Student: What is the target, and where does the binder sit on it?

Tutor: It is uS9, a protein of the small ribosomal subunit. The site is mainly a face of beta strands with neighbouring loops, where hydrophobic side chains lie among arginines and other polar residues. All structures and binding outcomes here are computed, and none is measured.

Student: The target's sequence is: MQKKQKEPIQSVQVFGRKKSATAVAYCKRGRGNLRVNGRPLELVEPRVLQYKLQEPILLLGKEKFSGVDIRVRVNGGGHVAQIYAIRQAISKALVAYYQKYVDEASKKEVKDILIQYDRTLLVADPRRCEPKKFGGPGARARYQKSYR

The starting design, a helical minibinder and our first baseline, is: EDLMEELFGSSEEEGNPQYRRVRRQFLRMSRDGEELSAESARIFIAYFRARASRSSVYARFARIYEGFLEELEQ

Modelled complex:
């Protein structure tokens, strides 16, 4: 047996999120395959939102993705929220891959194009940053939150 | 960022060695380019399934890594 695997697979894992929809993208060196939940990106429904889902690819061009395979799994939320989570996960995955395995100039180019078009491709909705603490019964809730 | 806090921000688990190991491995896959393997996926699935009744975020992550495991084994 010979050790042909001297090099680790160049990969990254990132997350996308919208409301309760959660997407995990696993991006590795590859041939430009983009998949969501085991299906090609082009088959993700609803079809009326395909243009939204395709935004990272259309903005950057297919060539930017030709060196990676991205697998996304999404769960939770409704169909619209899932599309937003997926597109965020894809965008973050490419930026992270370029940062780690390509170079800073190429990463900056990609990131700037995406952010200039729509910040939510890379950055979470600011309204999520306001934590609303619970105040109701029913949790393990005899636990009081105020230990003074 | 926010998800890491939801998954691993509970002070109640700080003393659990499995919690610390899973959190560390999860961070390495996110930050240090550690490869997703079938073994990693199984560890994550078991960890998140055990906690799925506490919060839907754990149930979602269990299902996500179940899907990745199926893809890795094909």
């Amino acid at each position: 047996m010979q050790k042909k695997q001297k090099e680790p697979i160049q990969s990254v894992q990132v997350f996308g999120r919208k409301k309760s929809a959660t997407a995990v993208a696993y991006c590795k060196r590859g041939r430009g395959n983009l998949r969501v939940n085991g299906r090609p990106l082009e088959l993700v429904e609803p079809r009326v939102l395909q243009y939204k889902l395709q935004e990272p690819i259309l903005l950057l061009g297919k060539e930017k993705f030709s060196g990676v395979d991205i697998r996304v799994r999404v769960n939770g939320g409704g169909h619209v929220a899932q599309i937003y989570a997926i597109r965020q996960a894809i965008s973050k995955a490419l930026v992270a891959y370029y940062q780690k395995y390509v170079d800073e100039a190429s990463k900056k180019e990609v990131k700037d194009i995406l952010i200039q078009y729509d910040r939510t491709l890379l950055v979470a909705d600011p309204r999520r940053c306001e934590p609303k603490k619970f105040g109701g019964p029913g949790a393990r809730a005899r636990y009081q939150k105020s230990y003074r | 960022e926010d998800l890491m806090e939801e998954l691993f921000g509970s002070s109640e688990e700080e003393g659990n060695p499995q919690y610390r190991r899973v959190r560390r491995q999860f961070l390495r896959m996110s930050r240090d380019g550690e490869e997703l393997s079938a073994e990693s996926a199984r560890i994550f699935i078991a960890y998140f399934r055990a906690r799925a009744s506490r919060s839907s975020v754990y149930a979602r992550f269990a299902r996500i890594y179940e899907g990745f495991l199926e893809e890795l084994e094909q």

How does a candidate with Phe68→Gln in helix 4 fare?

Tutor: It ranks far worse. The binder's Phe68 lies against the target's Val24, Tyr26, Arg71 and Arg73, and with glutamine the complex cannot be placed reliably. A polar amide probably makes a poor substitute for a ring covering that surface.

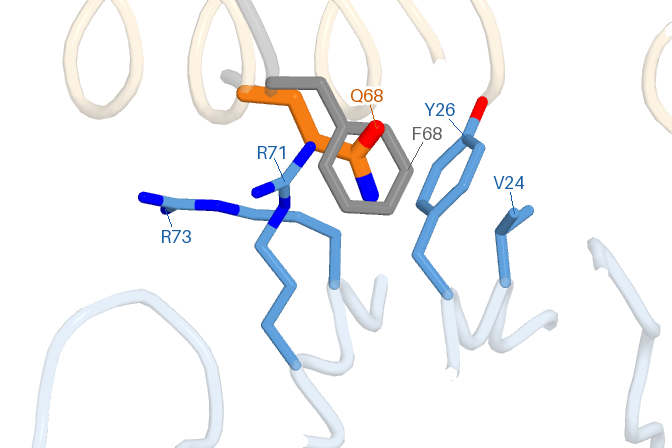
Phe68→Gln beside the target's Val24, Tyr26, Arg71 and Arg73, with the old side chain gray, the new one orange and target residues blue. These views use one predicted model apiece and draw its polar contacts as dashes; the text counts only contacts that most of the models share.

Student: What about Asp2→Ser in helix 1?

Tutor: Predicted binding is essentially unchanged. The aspartate only grazes the target's Arg17, and serine has no lasting contact, so this charge seems dispensable. The binder's Ser30 also loses its hydrogen bond to the target's Gln13, without evident cost.

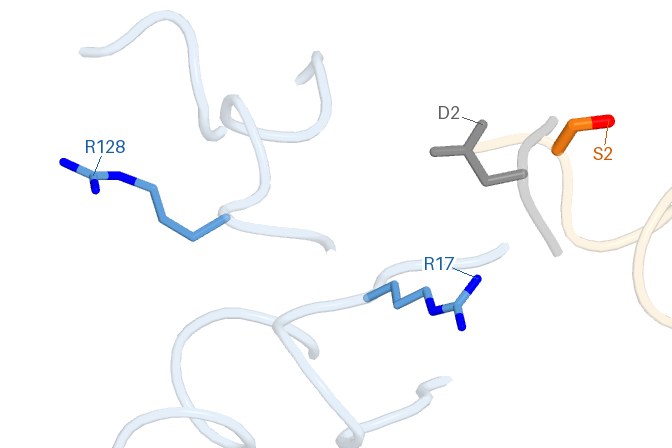
Asp2→Ser with the target's Arg17 and Arg128.

Student: And Met29→Ile in helix 2, with Tyr65→Phe in helix 4?

Tutor: That is a large predicted loss, with no dependable pose. In the baseline, Met29 brushes the target's Val12 and Gln13, while Tyr65 hydrogen-bonds to that glutamine. Phenylalanine lacks the hydroxyl for this bond, and branched isoleucine may fit the helix poorly. Either could be responsible.

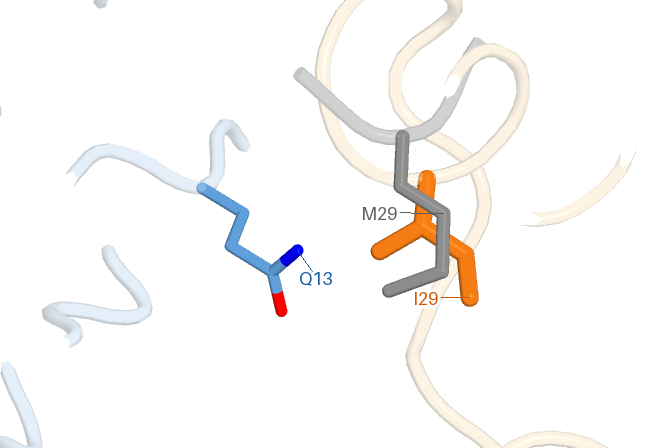
Met29→Ile with the target's Gln13.

Student: What does Ile64→Glu do in helix 4?

Tutor: The candidate scores far below the baseline. Ile64 nestles among the target's Thr22, Val24, Arg73 and Asn75, and the glutamate version has no convincing bound arrangement. Despite the nearby arginine, burying a charge here probably costs more than a salt bridge could repay.

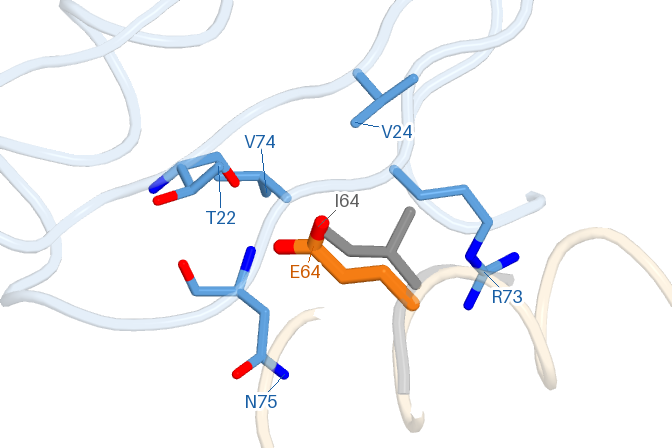
Ile64→Glu, laid onto the earlier design's pose, with the target's Thr22, Val24, Arg73 and Asn75.

Student: Suppose Tyr65→Phe comes with Glu71→Asp, also in helix 4?

Tutor: Predicted binding is much weaker, and the pose is uncertain. The binder's Glu71 forms salt bridges with the target's Arg71 and Arg73 and a hydrogen bond to its Gly38 backbone. Aspartate keeps the charge but shortens the reach. Both candidates lacking the Tyr65 hydroxyl fall sharply, which casts suspicion on that edit without isolating it.

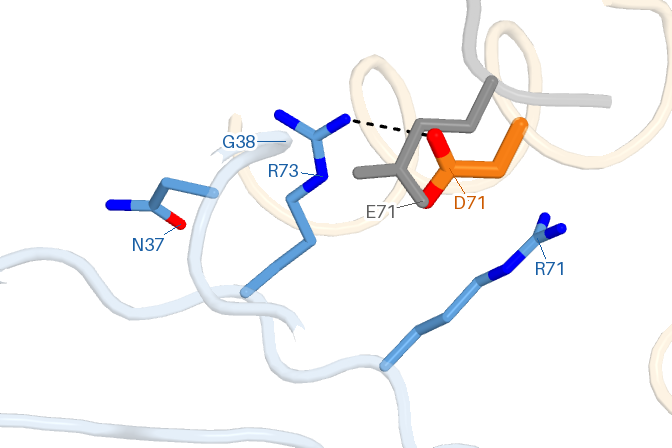
Glu71→Asp with the target's Gly38, Arg71 and Arg73.

Student: How about Gly67→Pro and Phe68→Leu, neighbours in helix 4?

Tutor: This is a far poorer predicted binder, again without a trustworthy pose. Gly67 only skims the target's Arg73, but proline can kink a helix. Leucine meanwhile removes the ring that covers the target's Val24 and Tyr26. The two effects cannot be separated.

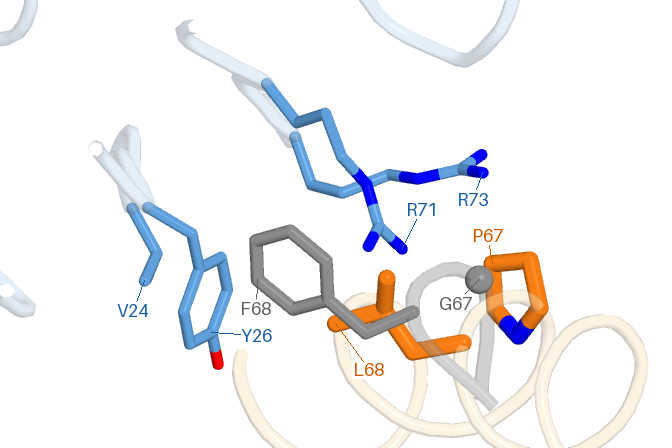
Gly67→Pro and Phe68→Leu with the target's Val24, Tyr26, Arg71 and Arg73.

Student: What happens with Arg31→Met in helix 2 and Glu35→Asp in the following loop?

Tutor: The candidate scores level with the baseline. Arg31 has only a faint contact with the target's Lys100, whereas Met31 makes a backbone hydrogen bond to it. Asp35 still rests on the target's Ile9 and adds a hydrogen bond to its Tyr26. Extra bonds need not improve the prediction, and the baseline stays.

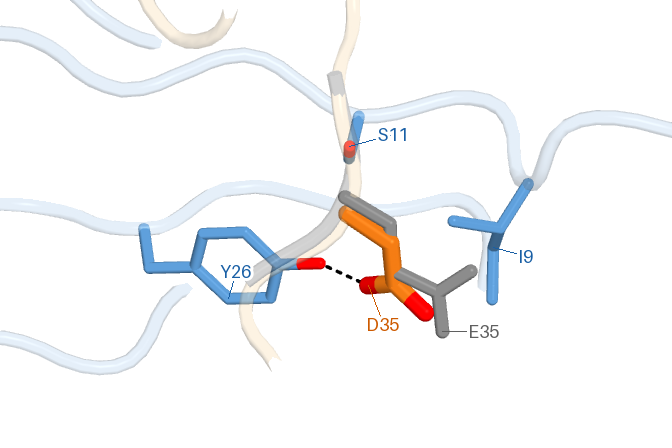
Glu35→Asp with the target's Ile9, Ser11 and Tyr26.

Student: Back in helix 1, what about Asp2→Trp?

Tutor: It ranks worse. Like aspartate, tryptophan hardly reaches the target's Arg17. The binder's Leu3 stops packing against that arginine, although its Arg60 gains contact with the target's Ser20. Since serine is tolerated at position 2, bulk is a likelier cause than the missing charge.

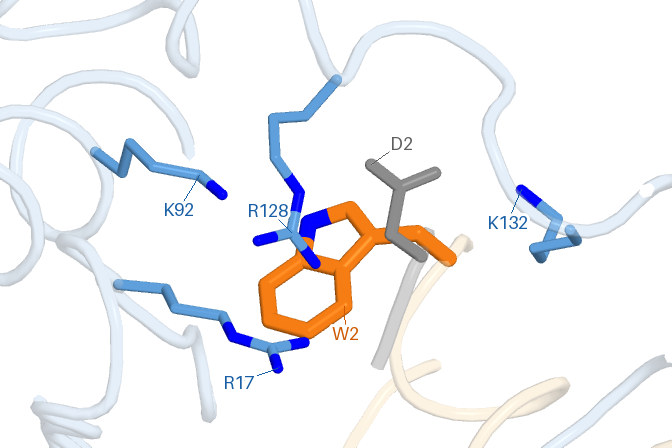
Asp2→Trp with the target's Arg17, Lys92, Arg128 and Lys132.

Student: And Leu36→Tyr in the loop, together with Ile64→Glu?

Tutor: The predicted loss is large, and no reliable pose emerges. In the baseline, Leu36 leans on the target's Tyr26 and makes a backbone hydrogen bond to it. Ile64→Glu alone causes a similar drop, so we learn little about tyrosine at position 36.

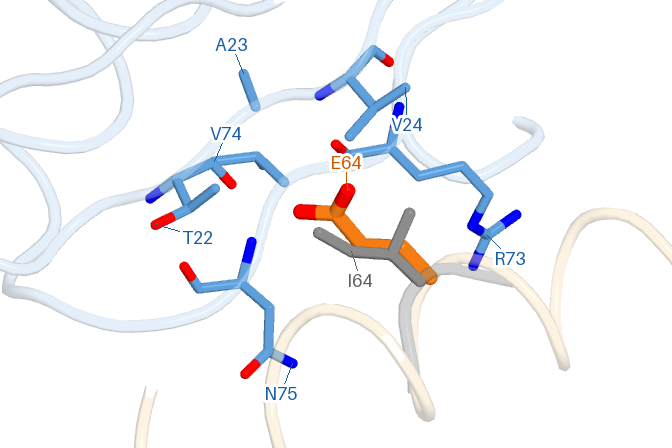
Ile64→Glu, laid onto the earlier design's pose, with the target's Thr22, Val24, Arg73 and Asn75.

Student: What if Glu35→Asp is paired with Leu72→Phe in helix 4?

Tutor: Predicted binding is weaker. Asp35 trades packing on the target's Ile9 for hydrogen bonds to its Ser11 and Tyr26. Leu72 scarcely meets the target's Arg71, while Phe72 settles against its Tyr26. The binder's Ser30 loses its bond to the target's Gln13, and the binder's Arg60 moves clear of the like-charged target Arg17. These mixed changes offer no clear explanation.

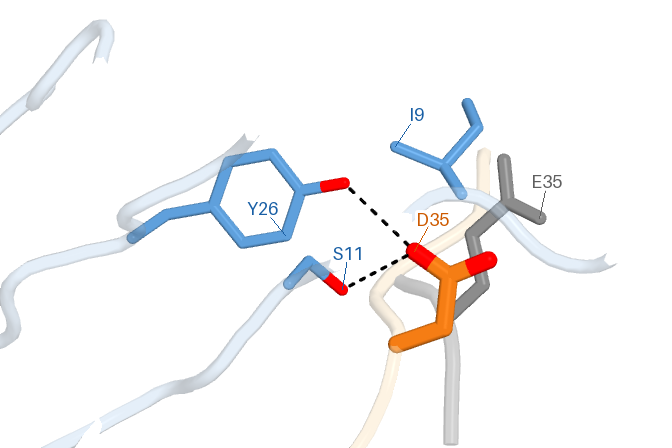
Glu35→Asp with the target's Ile9, Ser11 and Tyr26.

Student: How do Asp2→Tyr and Ser30→Lys, in helices 1 and 2, compare?

Tutor: Together they score far below the baseline, with no credible pose. Tyrosine adds bulk where aspartate just grazes the target's Arg17. Lysine replaces a small hydrogen-bonding partner of the target's Gln13 with a long, positive chain. Crowding at either position is plausible.

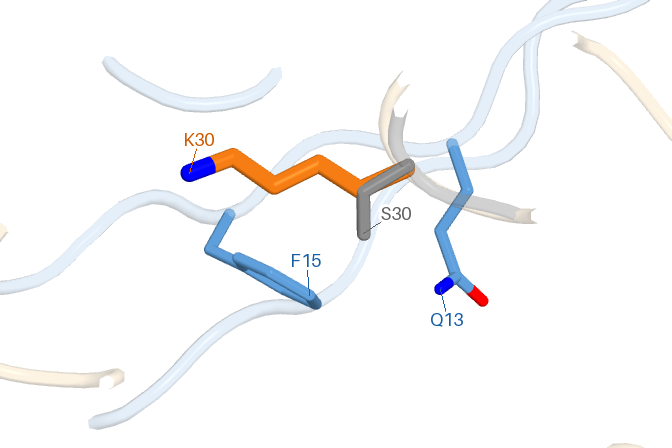
Ser30→Lys with the target's Gln13 and Phe15.

Student: What about Met29→Leu by itself?

Tutor: It gives a predicted gain and becomes the baseline. Where methionine only brushes the target, leucine packs against its Gln13 and Tyr26. The binder's loop also gains backbone hydrogen bonds, from Gly33 to the target's Ile9 and from Glu34 to its Tyr26. The binder's Arg60 picks up the target's Ser20, while its Phe68 loses contact with the target's Tyr26. Leucine may fill this space more snugly and help seat the loop.

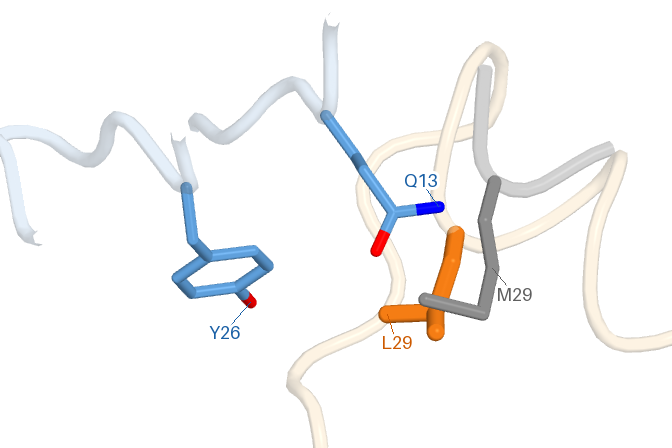
Met29→Leu with the target's Gln13 and Tyr26.

Student: With Leu29 in place, what do Glu35→Asp and Tyr65→Trp do?

Tutor: The candidate ranks far worse. Position 35 stays against the target's Ile9, but Trp65 loses the hydrogen bond to its Gln13 and hardly touches it. New packing by the binder's Phe26 on that glutamine, and its Glu71 on the target's Arg73, does not compensate. Losing Tyr65 is again the suspect, though the loop edit may contribute.

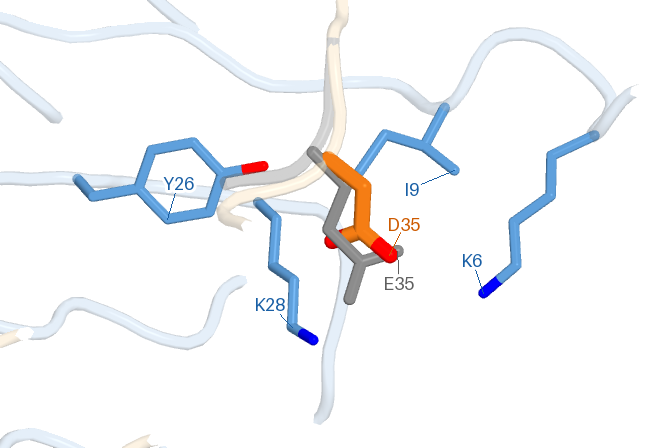
Glu35→Asp with the target's Lys6, Ile9, Tyr26 and Lys28.

Student: And Leu36→Val in the loop?

Tutor: Predicted binding is much weaker. Val36 packs on the target's Tyr26, as Phe68 does again, but leucine's backbone hydrogen bond to it disappears. So do the backbone bonds from the binder's Gly33 and Glu34 to the target's Ile9 and Tyr26. Valine branches close to the main chain, which may reshape the loop.

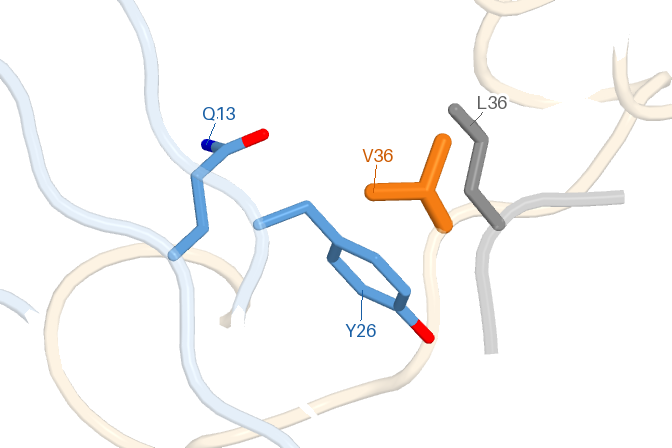
Leu36→Val with the target's Gln13 and Tyr26.

Student: What of Glu34→Asn in the loop, with Val57→Leu in helix 4?

Tutor: This is a better predicted binder, and both edits enter the baseline. Asn34 keeps the backbone hydrogen bonds that glutamate makes to the target's Ser11 and Tyr26. Val57 has no persistent contact, while the longer leucine just reaches the target's Arg17 and Thr22. The binder's Leu29 also gains a backbone-to-backbone bond with the target's Gln13. The fit may be closer, but neither edit can take sole credit.

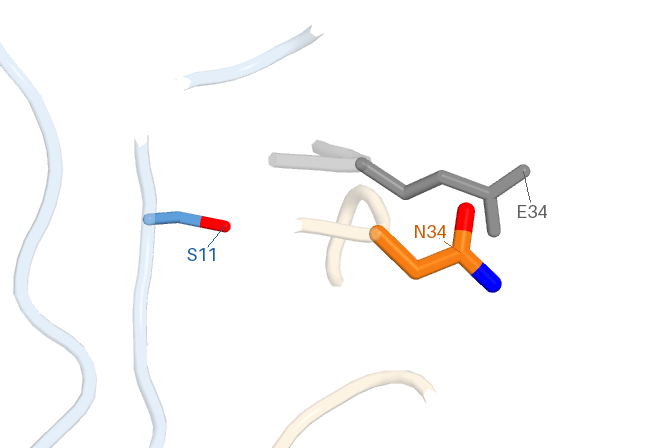
Glu34→Asn with the target's Ser11.

Student: What about Gly15→Gln in an earlier loop, along with the reversal Asn34→Glu?

Tutor: It ranks about the same, so the baseline stays. The binder's position 15 makes no lasting contact either way. Glu34 keeps the backbone bond to the target's Tyr26 but not to its Ser11. The backbone bond with the target's Gln13 passes from Leu29 to Ser30, and Leu29 packs on the target's Tyr26. This hints that Leu57 matters more than Asn34, though Gln15 clouds the comparison.

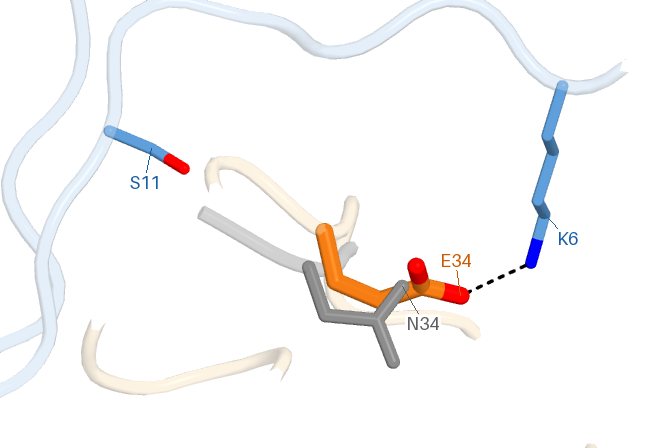
Asn34→Glu with the target's Lys6 and Ser11.

Student: And Glu71→Asp alone?

Tutor: There is no appreciable predicted gain or loss, so glutamate stays. Aspartate keeps the salt bridges to the target's Arg71 and Arg73 and packs on the former, but loses the bond to its Gly38. The binder's Gly33 and Gly67 gain backbone bonds to the target's Ser11 and Arg73, respectively. The target's Tyr26 regains contact with Phe68 but loses its bond with Asn34. This tolerance points toward Tyr65→Phe in the earlier pairing, although the baseline differs.

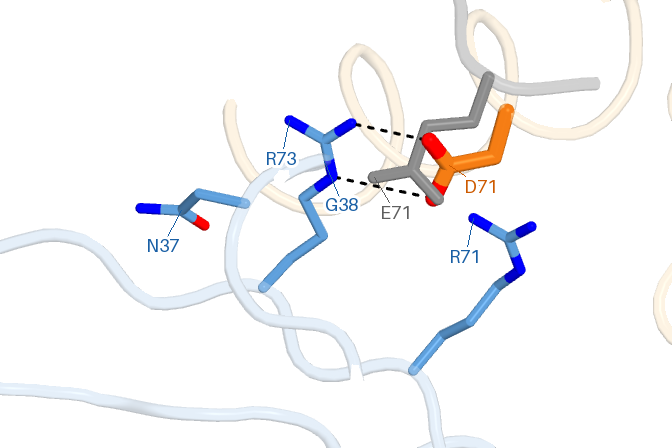
Glu71→Asp with the target's Gly38, Arg71 and Arg73.

Student: Which design is best overall, and what does this target want?

Tutor: The best carries Met29→Leu, Glu34→Asn and Val57→Leu. It ranks far better than the start and has a confidently predicted interface. Its sequence is: EDLMEELFGSSEEEGNPQYRRVRRQFLRLSRDGNELSAESARIFIAYFRARASRSSLYARFARIYEGFLEELEQ

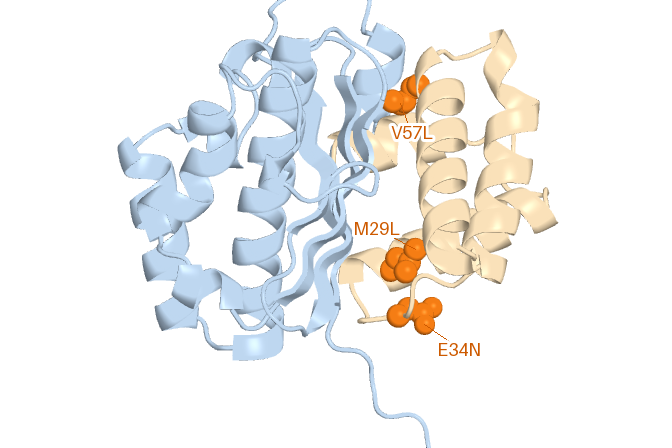
The final complex, with the target pale blue, the binder pale orange and side chains that differ from the start as orange spheres.

Tutor: The predictions favor a hydrophobic helix 4 face, with Ile64 and Phe68 over the target's Val24 and Arg73. The binder's Leu3, Phe26 and Phe61 cover the target's Phe15, and its Glu6 pairs with the target's Arg17, though no edit tests these four. Either acid suits binder position 71, opposite the target's Arg71 and Arg73.

Near the target's Gln13, they favor Leu29 and, less certainly, a small Ser30 and the hydroxyl of Tyr65. They also favor Leu36 in a loop whose backbone bonds to the target's Tyr26, and probably leucine at binder position 57. They argue against a charge at binder position 64, glutamine at 68, valine at 36 and a bulky ring at 2.